Mutating a nanobody against a Sphingomonas toxin

The starting design is a nanobody that rests all three CDR loops on a largely helical surface of its target, a RelE/ParE family toxin from a type II toxin-antitoxin system of Sphingomonas. None of these binders has been made or tested, so structures and binding effects alike are predictions.

Target sequence: MAEYRLTPRAQRDLDGVFDYTVARWGVAQAMRYTDFIEAACADAAEAPQQAQGCANIRPGYRRRSVEQHVVYFRPTSYGIAVIRILHQRMDATRHL

Starting nanobody: QVQLQESGGGLVQAGGSLRLSCAASGTIFRIISMGWYRQAPGKEREFVATIFRSGYIEYADSVKGRFTISRDNAKNTVYLQMNSLKPEDTAVYYCAVVQRNPRRPGVKEEYWGQGTQVTVSS

In silico complex, binder last:
């Protein structure tokens, strides 16, 4: 049984996504959007090695796109550790 | 298995104030939201206020400006400060907590308290 666990920084990223989405599209959309992100985290935890690698940014990290964001994570014994959740237009090398 | 303990209800005159508390205990993973709903006799349960993990707060229009939701994350406790109470605020108030269990992906767990009676007299 695979788990995903958010680092404190990843949780702050997710909270920021929620607040940004609320401001533009309301609470219902913010819940739905962050649910999509968390579902992508769960999917990545089930098969971490199928996700795209990030060796040119950080060895051992992998990434998964969801909507307008990218989930950066590393595989672990329990599943994955989610490191960051960044907007797709952000430069990952500056934020990892 | 999360247990919710509500307190703070009672009888108060119109214009008065009450503060409700709800403490969550048990197996707590990641709380997404904590909130309050109410049900008057013969009516459907209605939304009152919710505070989300990010700190964002939503109120029902009927209570804006009079009620304030807050939380203490260290105690897993949510509060509802109710000021300028009106007879139409009379209801059983229920605490609700939503959390995500990382071991059961895709499932949000929803928990409800037993309710606490608030009665506002003229």
């Amino acid at each position: 049984m695979a788990e995903y666990r958010l680092t404190p920084r990843a949780q702050r990223d997710l909270d920021g996504v929620f607040d940004y989405t609320v401001a533009r599209w309301g609470v219902a959309q913010a819940m739905r959007y962050t649910d999509f992100i968390e579902a992508a985290c769960a999917d990545a935890a089930e098969a971490p090695q199928q996700a795209q690698g990030c060796a040119n940014i950080r060895p051992g990290y992998r990434r998964r796109s969801v909507e307008q964001h990218v989930v950066y994570f590393r595989p672990t014994s329990y599943g994955i550790a989610v490191i960051r959740i960044l907007h797709q237009r952000m430069d990952a090398t500056r934020h990892l | 298995q999360v247990q919710l303990q509500e307190s703070g209800g009672g009888l108060v005159q119109a214009g008065g104030s009450l503060r409700l508390s709800c403490a969550a205990s048990g197996t707590i993973f990641r709380i997404i939201s904590m909130g309050w709903y109410r049900q008057a006799p013969g009516k459907e349960r209605e939304f009152v206020a919710t505070i989300f993990r990010s700190g964002y707060i939503e109120y029902a229009d009927s209570v804006k400006g009079r009620f304030t939701i807050s939380r203490d994350n260290a105690k897993n406790t949510v509060y509802l400060q109710m000021n300028s109470l009106k007879p139409e605020d009379t209801a059983v108030y229920y605490c609700a907590v939503v959390q995500r269990n990382p071991r059961r992906p895709g499932v949000k767990e929803e928990y409800w308290g037993q309710g606490t009676q608030v009665t506002v007299s003229s």

Numbering runs sequentially along each chain, with no antibody scheme. CDR1 reaches the target's Q11, M31 and E38. CDR2 covers a hydrophobic patch of F18, V22, V27 and M31, while CDR3 stretches from the acidic D35 and E38 to the target's N-terminus. Each step mutates the best nanobody so far, the incumbent.

What does R to I at position 30, in CDR1, do? Computed binding goes down sharply. The arginine hydrogen-bonds to the target's Q11 and forms a salt bridge with E38. An isoleucine side chain can do neither, which may explain why the variant cannot be placed reliably.

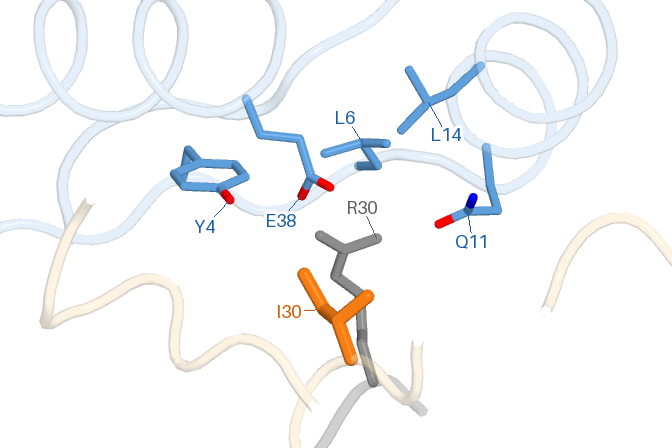
R to I at position 30 near the target's Q11 and E38, with the old side chain gray, the new one orange and target residues blue. Each close-up shows one of several predicted models, with close polar atoms joined by dashes; a bond that most other predictions lack is treated as absent in the text.

How does R to Y at position 103, in CDR3, fare? It is strongly disfavored by the calculation. R103 lies against the target's M1 and E3, pairing with the charge of E3. Tyrosine has no positive charge to offer, and the variant's position on the target is uncertain.

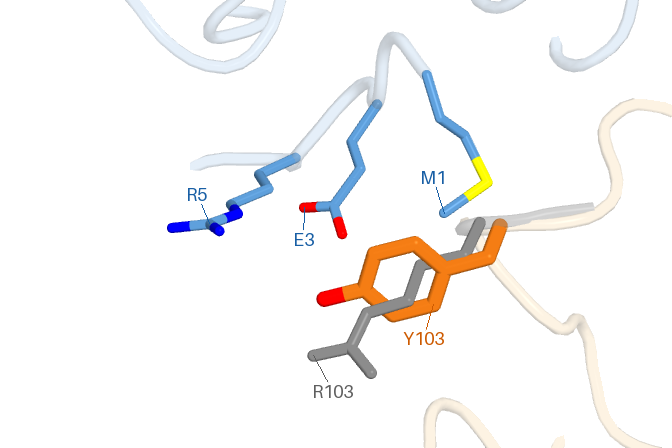
R to Y at position 103, laid onto the earlier pose, near the target's M1, E3 and R5.

What about F to Y at position 52, in CDR2? Predicted binding is improved, and Y52 joins the incumbent. Both rings rest on the target's F18, V27 and M31. Tyrosine keeps the aromatic surface that suits this patch, but the contacts do not reveal what its hydroxyl adds.

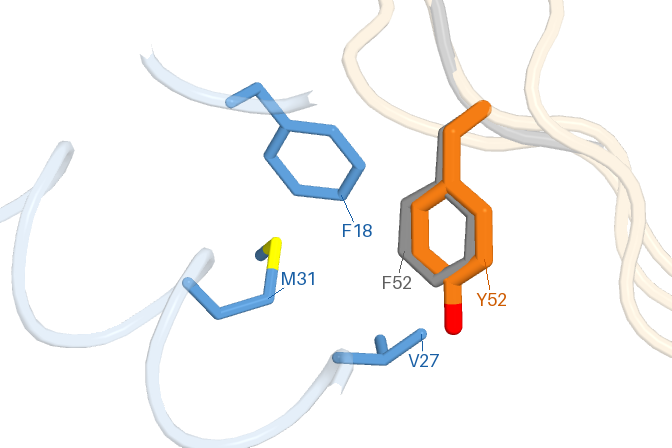
F to Y at position 52 beside the target's F18, V27 and M31.

What happens with Y to R at position 56, E to L at position 58 and R to G at position 100 together? Computed binding falls steeply, leaving no dependable model of the complex. Y56 covers the target's F18, V22 and V27, E58 grazes V27, and R100 forms salt bridges with D35 and E38. Putting charge on the hydrophobic patch and removing it from the acidic one could both contribute.

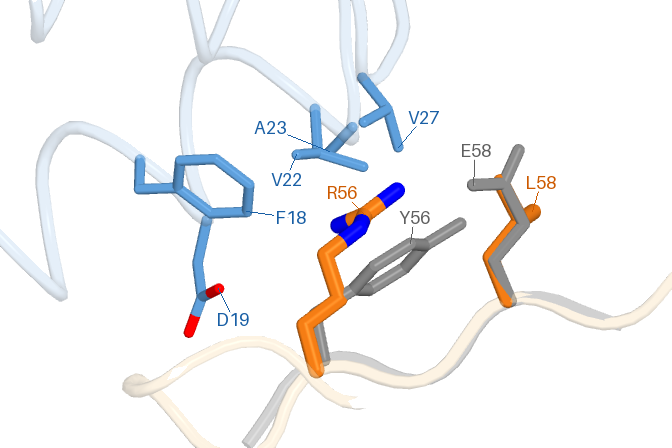
Y to R at position 56 and E to L at position 58, laid onto the earlier pose, near the target's F18, V22 and V27.

How does CDR3 take P to S at position 102, R to P at position 103 and P to F at position 105? The combination is predicted to be very harmful, and its placement is unreliable. P102 only skims the target's N-terminal residues, but R103 pairs with E3 and P105 leans on A42. The lost charge may matter, as may a loop reshaped by moving its prolines.

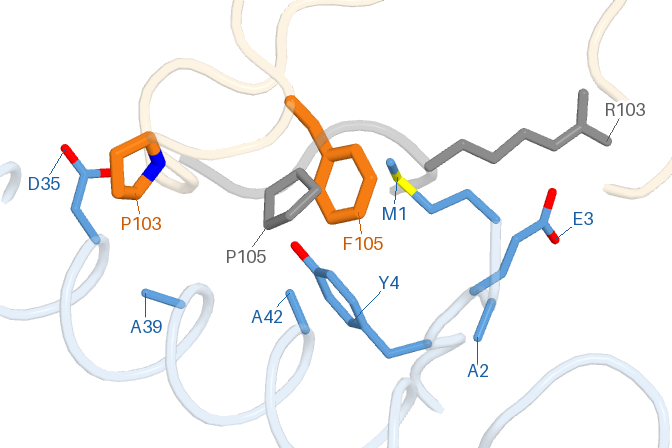
P to F at position 105 and R to P at position 103 near the target's E3 and A42.

And P to N at position 105, alone? The calculation favors it, so N105 is carried forward. The contact shifts from the target's A42 to M1, while the binder's I32 eases away from the target's M31. Removing proline's backbone constraint may let the loop settle better, though the contacts give no clear reason.

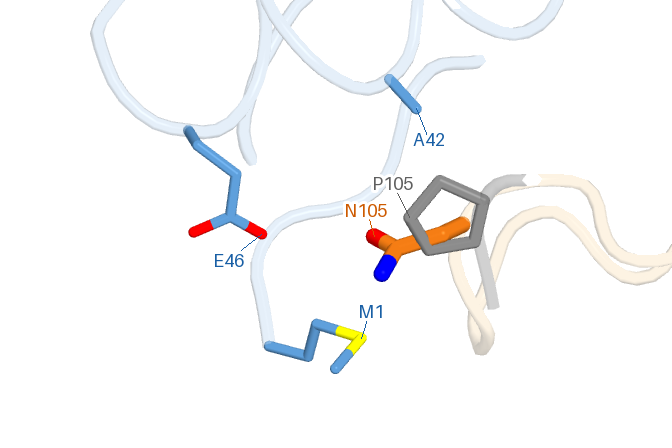
P to N at position 105 near the target's M1, A42 and E46.

What follows from R to N at position 53, R to H at position 100 and G to L at position 106? Predicted binding is greatly reduced. Position 53 trades a hydrogen bond with the target's Q11 for one with D15. H100 hydrogen-bonds to the target's Y4, L106 meets A39, and N105 reaches A42. These new contacts apparently cannot repay the losses, which include the salt bridges from R100 to D35 and E38.

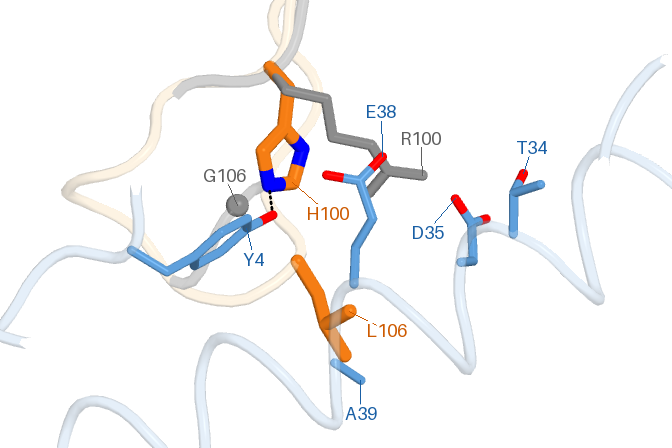
R to H at position 100 and G to L at position 106 near the target's Y4, D35, E38 and A39.

Where does K to T at position 108, in CDR3, lead? Computed binding goes down. Lysine forms a salt bridge with the target's D35, which the short, neutral threonine hardly reaches. The binder's Y56 gains contact with the target's F18, seemingly too little to compensate.

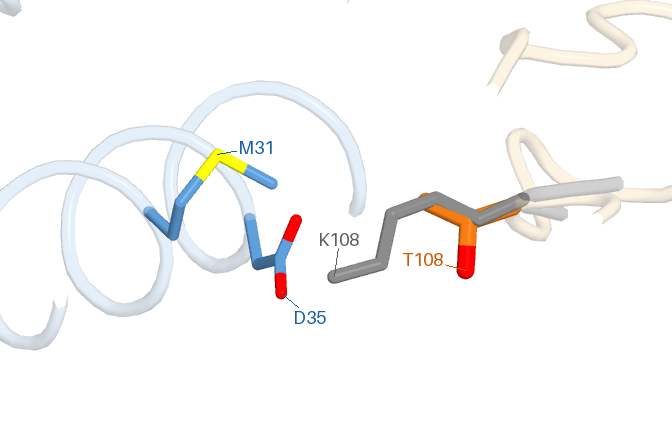
K to T at position 108 near the target's M31 and D35.

What of I to P at position 32, Y to L at position 56 and R to K at position 100? Together they are strongly disfavored by the calculation, with no trustworthy binding geometry. In the incumbent, I32 brushes the target's M31, Y56 lies on V22 and V27, and R100 engages D35 and E38. Lysine keeps the charge but lacks arginine's broad hydrogen-bonding group, and proline may distort CDR1. The step cannot separate these effects.

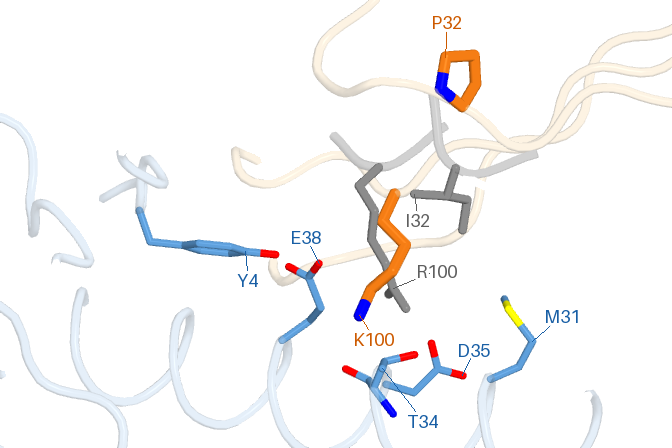
R to K at position 100 and I to P at position 32, laid onto the earlier pose, near the target's M31, D35 and E38.

How do F to M at position 29, V to K at position 98 and N to R at position 105 fare? They are predicted to be helpful, and all three enter the incumbent. R105 keeps the contact with the target's M1 and adds a salt bridge to D43. The binder's R30 also settles against the target's Y4, and I32 returns to M31. The new charge pair is a plausible contributor, but positions 29 and 98, which make no lasting target contact before or after, could act through loop shape.

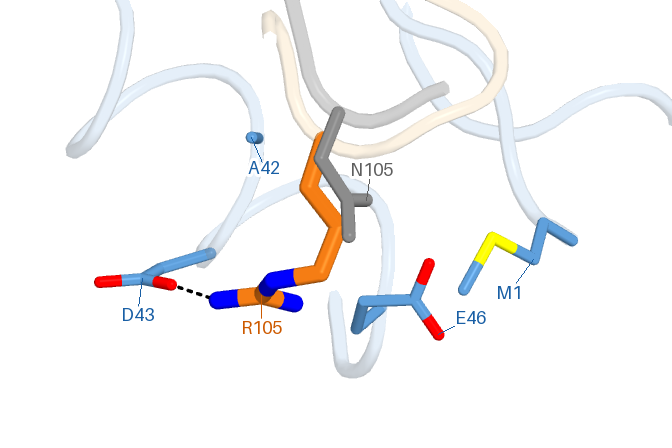
N to R at position 105 near the target's M1, D43 and E46.

What does R to Q at position 100 do by itself? Predicted binding is much reduced. Arginine lies along the target's D35 and E38 and forms salt bridges with both, whereas neutral glutamine only grazes Y4 and E38. The binder's P102 also loses its hold on the target's E3. This single mutation suggests that R100 anchors CDR3 to the acidic helix.

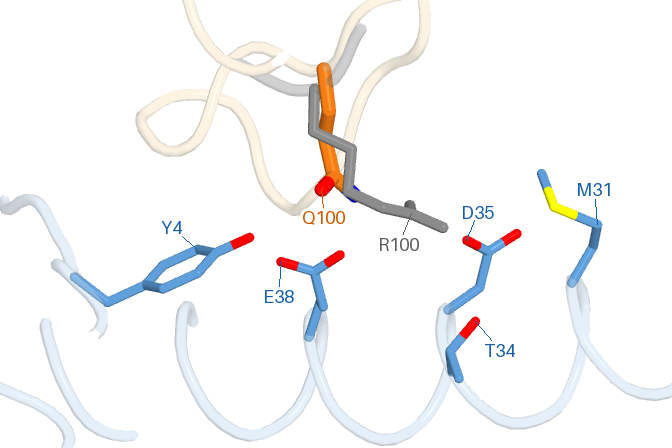
R to Q at position 100 near the target's Y4, D35 and E38.

And R to N at position 103? The calculation disfavors it. Asparagine still rests against the target's E3, but the salt bridge is gone, so the charge probably counts. The larger penalty for tyrosine, in an earlier incumbent, hints that side-chain shape matters too.

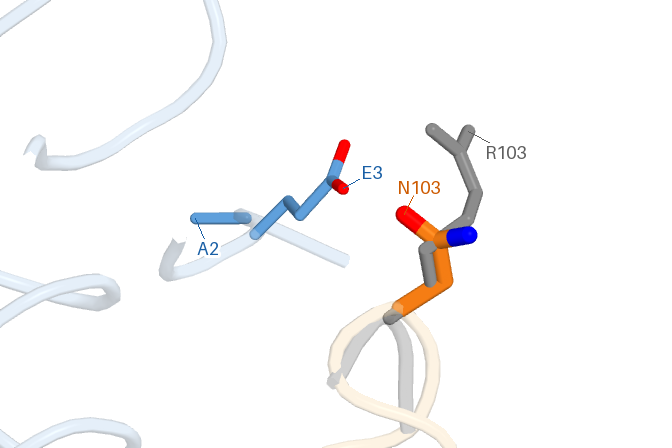
R to N at position 103 near the target's A2 and E3.

What comes of R to Q at position 30, S to E at position 54 and R to L at position 103? Computed binding drops a long way, and the variant has no convincing placement. The arginines that pair with the target's E38 and E3 are both removed. The small S54, which sits against the target's D15 and hydrogen-bonds to D19, becomes an acid that those residues would probably repel.

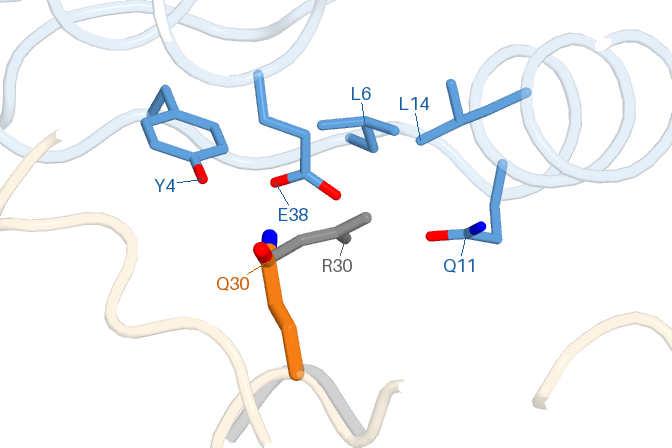
R to Q at position 30, laid onto the earlier pose, near the target's Y4, L6, Q11 and E38.

How about Y to R at position 52? It is predicted to be very harmful. Arginine still touches the target's F18 and M31 but gives up V27, and the binder's I32 loses M31. A flexible, charged chain seems a poor substitute for a ring on this nonpolar surface.

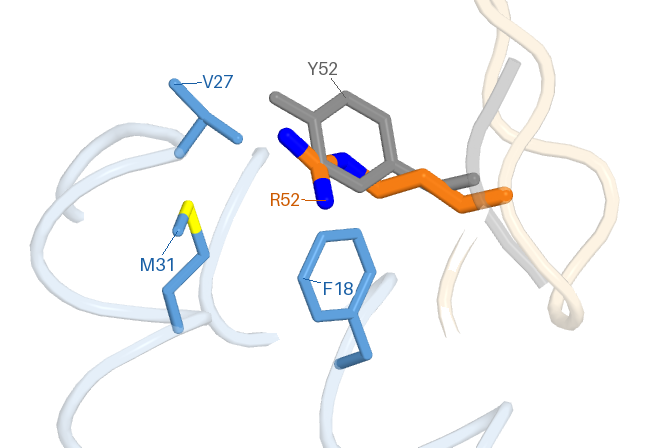
Y to R at position 52 beside the target's F18, V27 and M31.

What does Y to I at position 56, in CDR2, bring? Predicted binding is essentially unchanged, and the incumbent keeps Y56. By now the tyrosine rests on the target's V22, while isoleucine meets F18, D19 and V22. The ring appears dispensable here, yet touching more residues brings no clear gain.

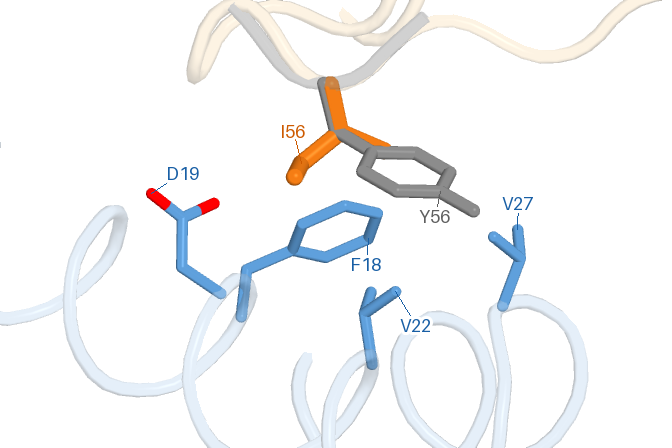
Y to I at position 56 near the target's F18, D19 and V22.

What is the effect of Y to V at position 52? Computed binding goes down markedly. Valine retains the target's F18 but loses V27 and M31. Hydrophobic character alone seems insufficient without the breadth to span the patch.

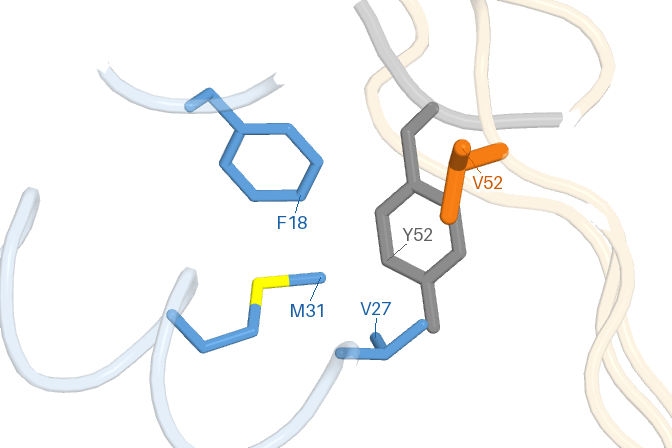
Y to V at position 52 beside the target's F18, V27 and M31.

How does Y to L at position 56 compare with the incumbent? Predicted binding is reduced. Leucine keeps the target's V22 and adds F18, and the binder's R105 gains contact with the target's E46. These contacts do not explain the decline, though the contrast with isoleucine suggests sensitivity to side-chain shape.

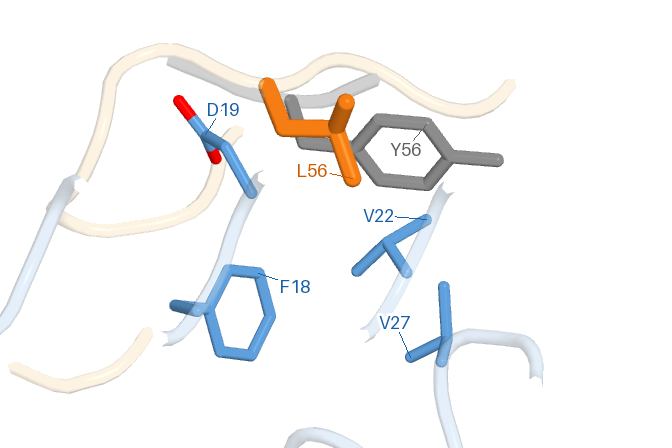
Y to L at position 56 near the target's F18, D19 and V22.

What happens with Y to P at position 56, P to T at position 102 and R to G at position 103? The calculation strongly disfavors the set. P56 touches the target's F18 and V22, but T102 and G103 merely skim the strand carrying E3 and Y4, and the salt bridge to E3 disappears. The binder's R30 and R100 also lose their packing against Y4 and D35, respectively, suggesting a wider loosening.

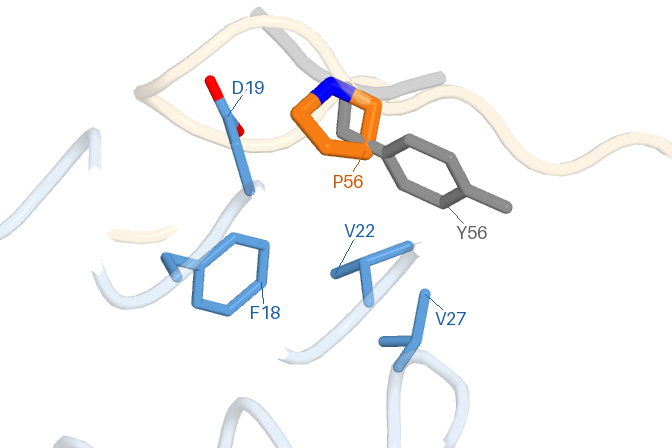
Y to P at position 56 near the target's F18, D19 and V22.

The best design overall carries F to M at position 29, F to Y at position 52, V to K at position 98 and P to R at position 105, reached by way of asparagine. Its predicted binding is greatly improved over the start, and its interface is modelled with confidence.

Final nanobody: QVQLQESGGGLVQAGGSLRLSCAASGTIMRIISMGWYRQAPGKEREFVATIYRSGYIEYADSVKGRFTISRDNAKNTVYLQMNSLKPEDTAVYYCAVKQRNPRRRGVKEEYWGQGTQVTVSS

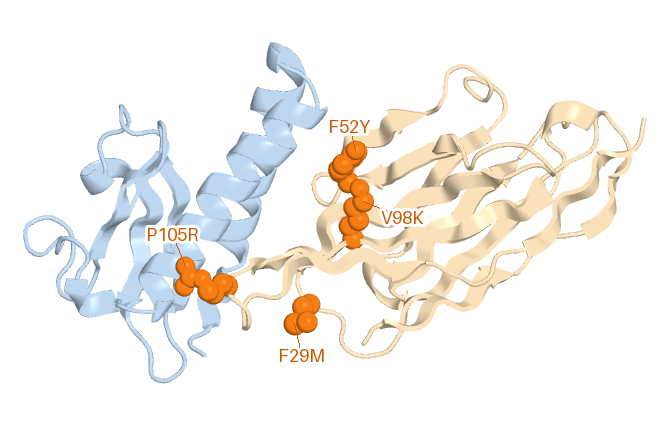
The final complex, with the target pale blue, the binder pale orange and side chains that differ from the start as orange spheres.

The predictions favor a binder that meets this target's acids with long, positive side chains: R30 for the target's E38, R100 for D35 and E38, R103 for E3, and K108 for D35. Single mutations support each of these. R105, facing the target's D43, fits the pattern, although it is favored only as part of a group.

On the hydrophobic patch, the predictions favor an aromatic ring at binder position 52, with tyrosine ahead of phenylalanine, and either tyrosine or isoleucine at 56. The binder's R53 and S54 supply hydrogen bonds to the target's Q11 and D19, though neither is mutated alone. By these calculations, the things to avoid are neutral replacements at 30, 100, 103 and 108, a small or charged side chain at 52, and leucine at 56.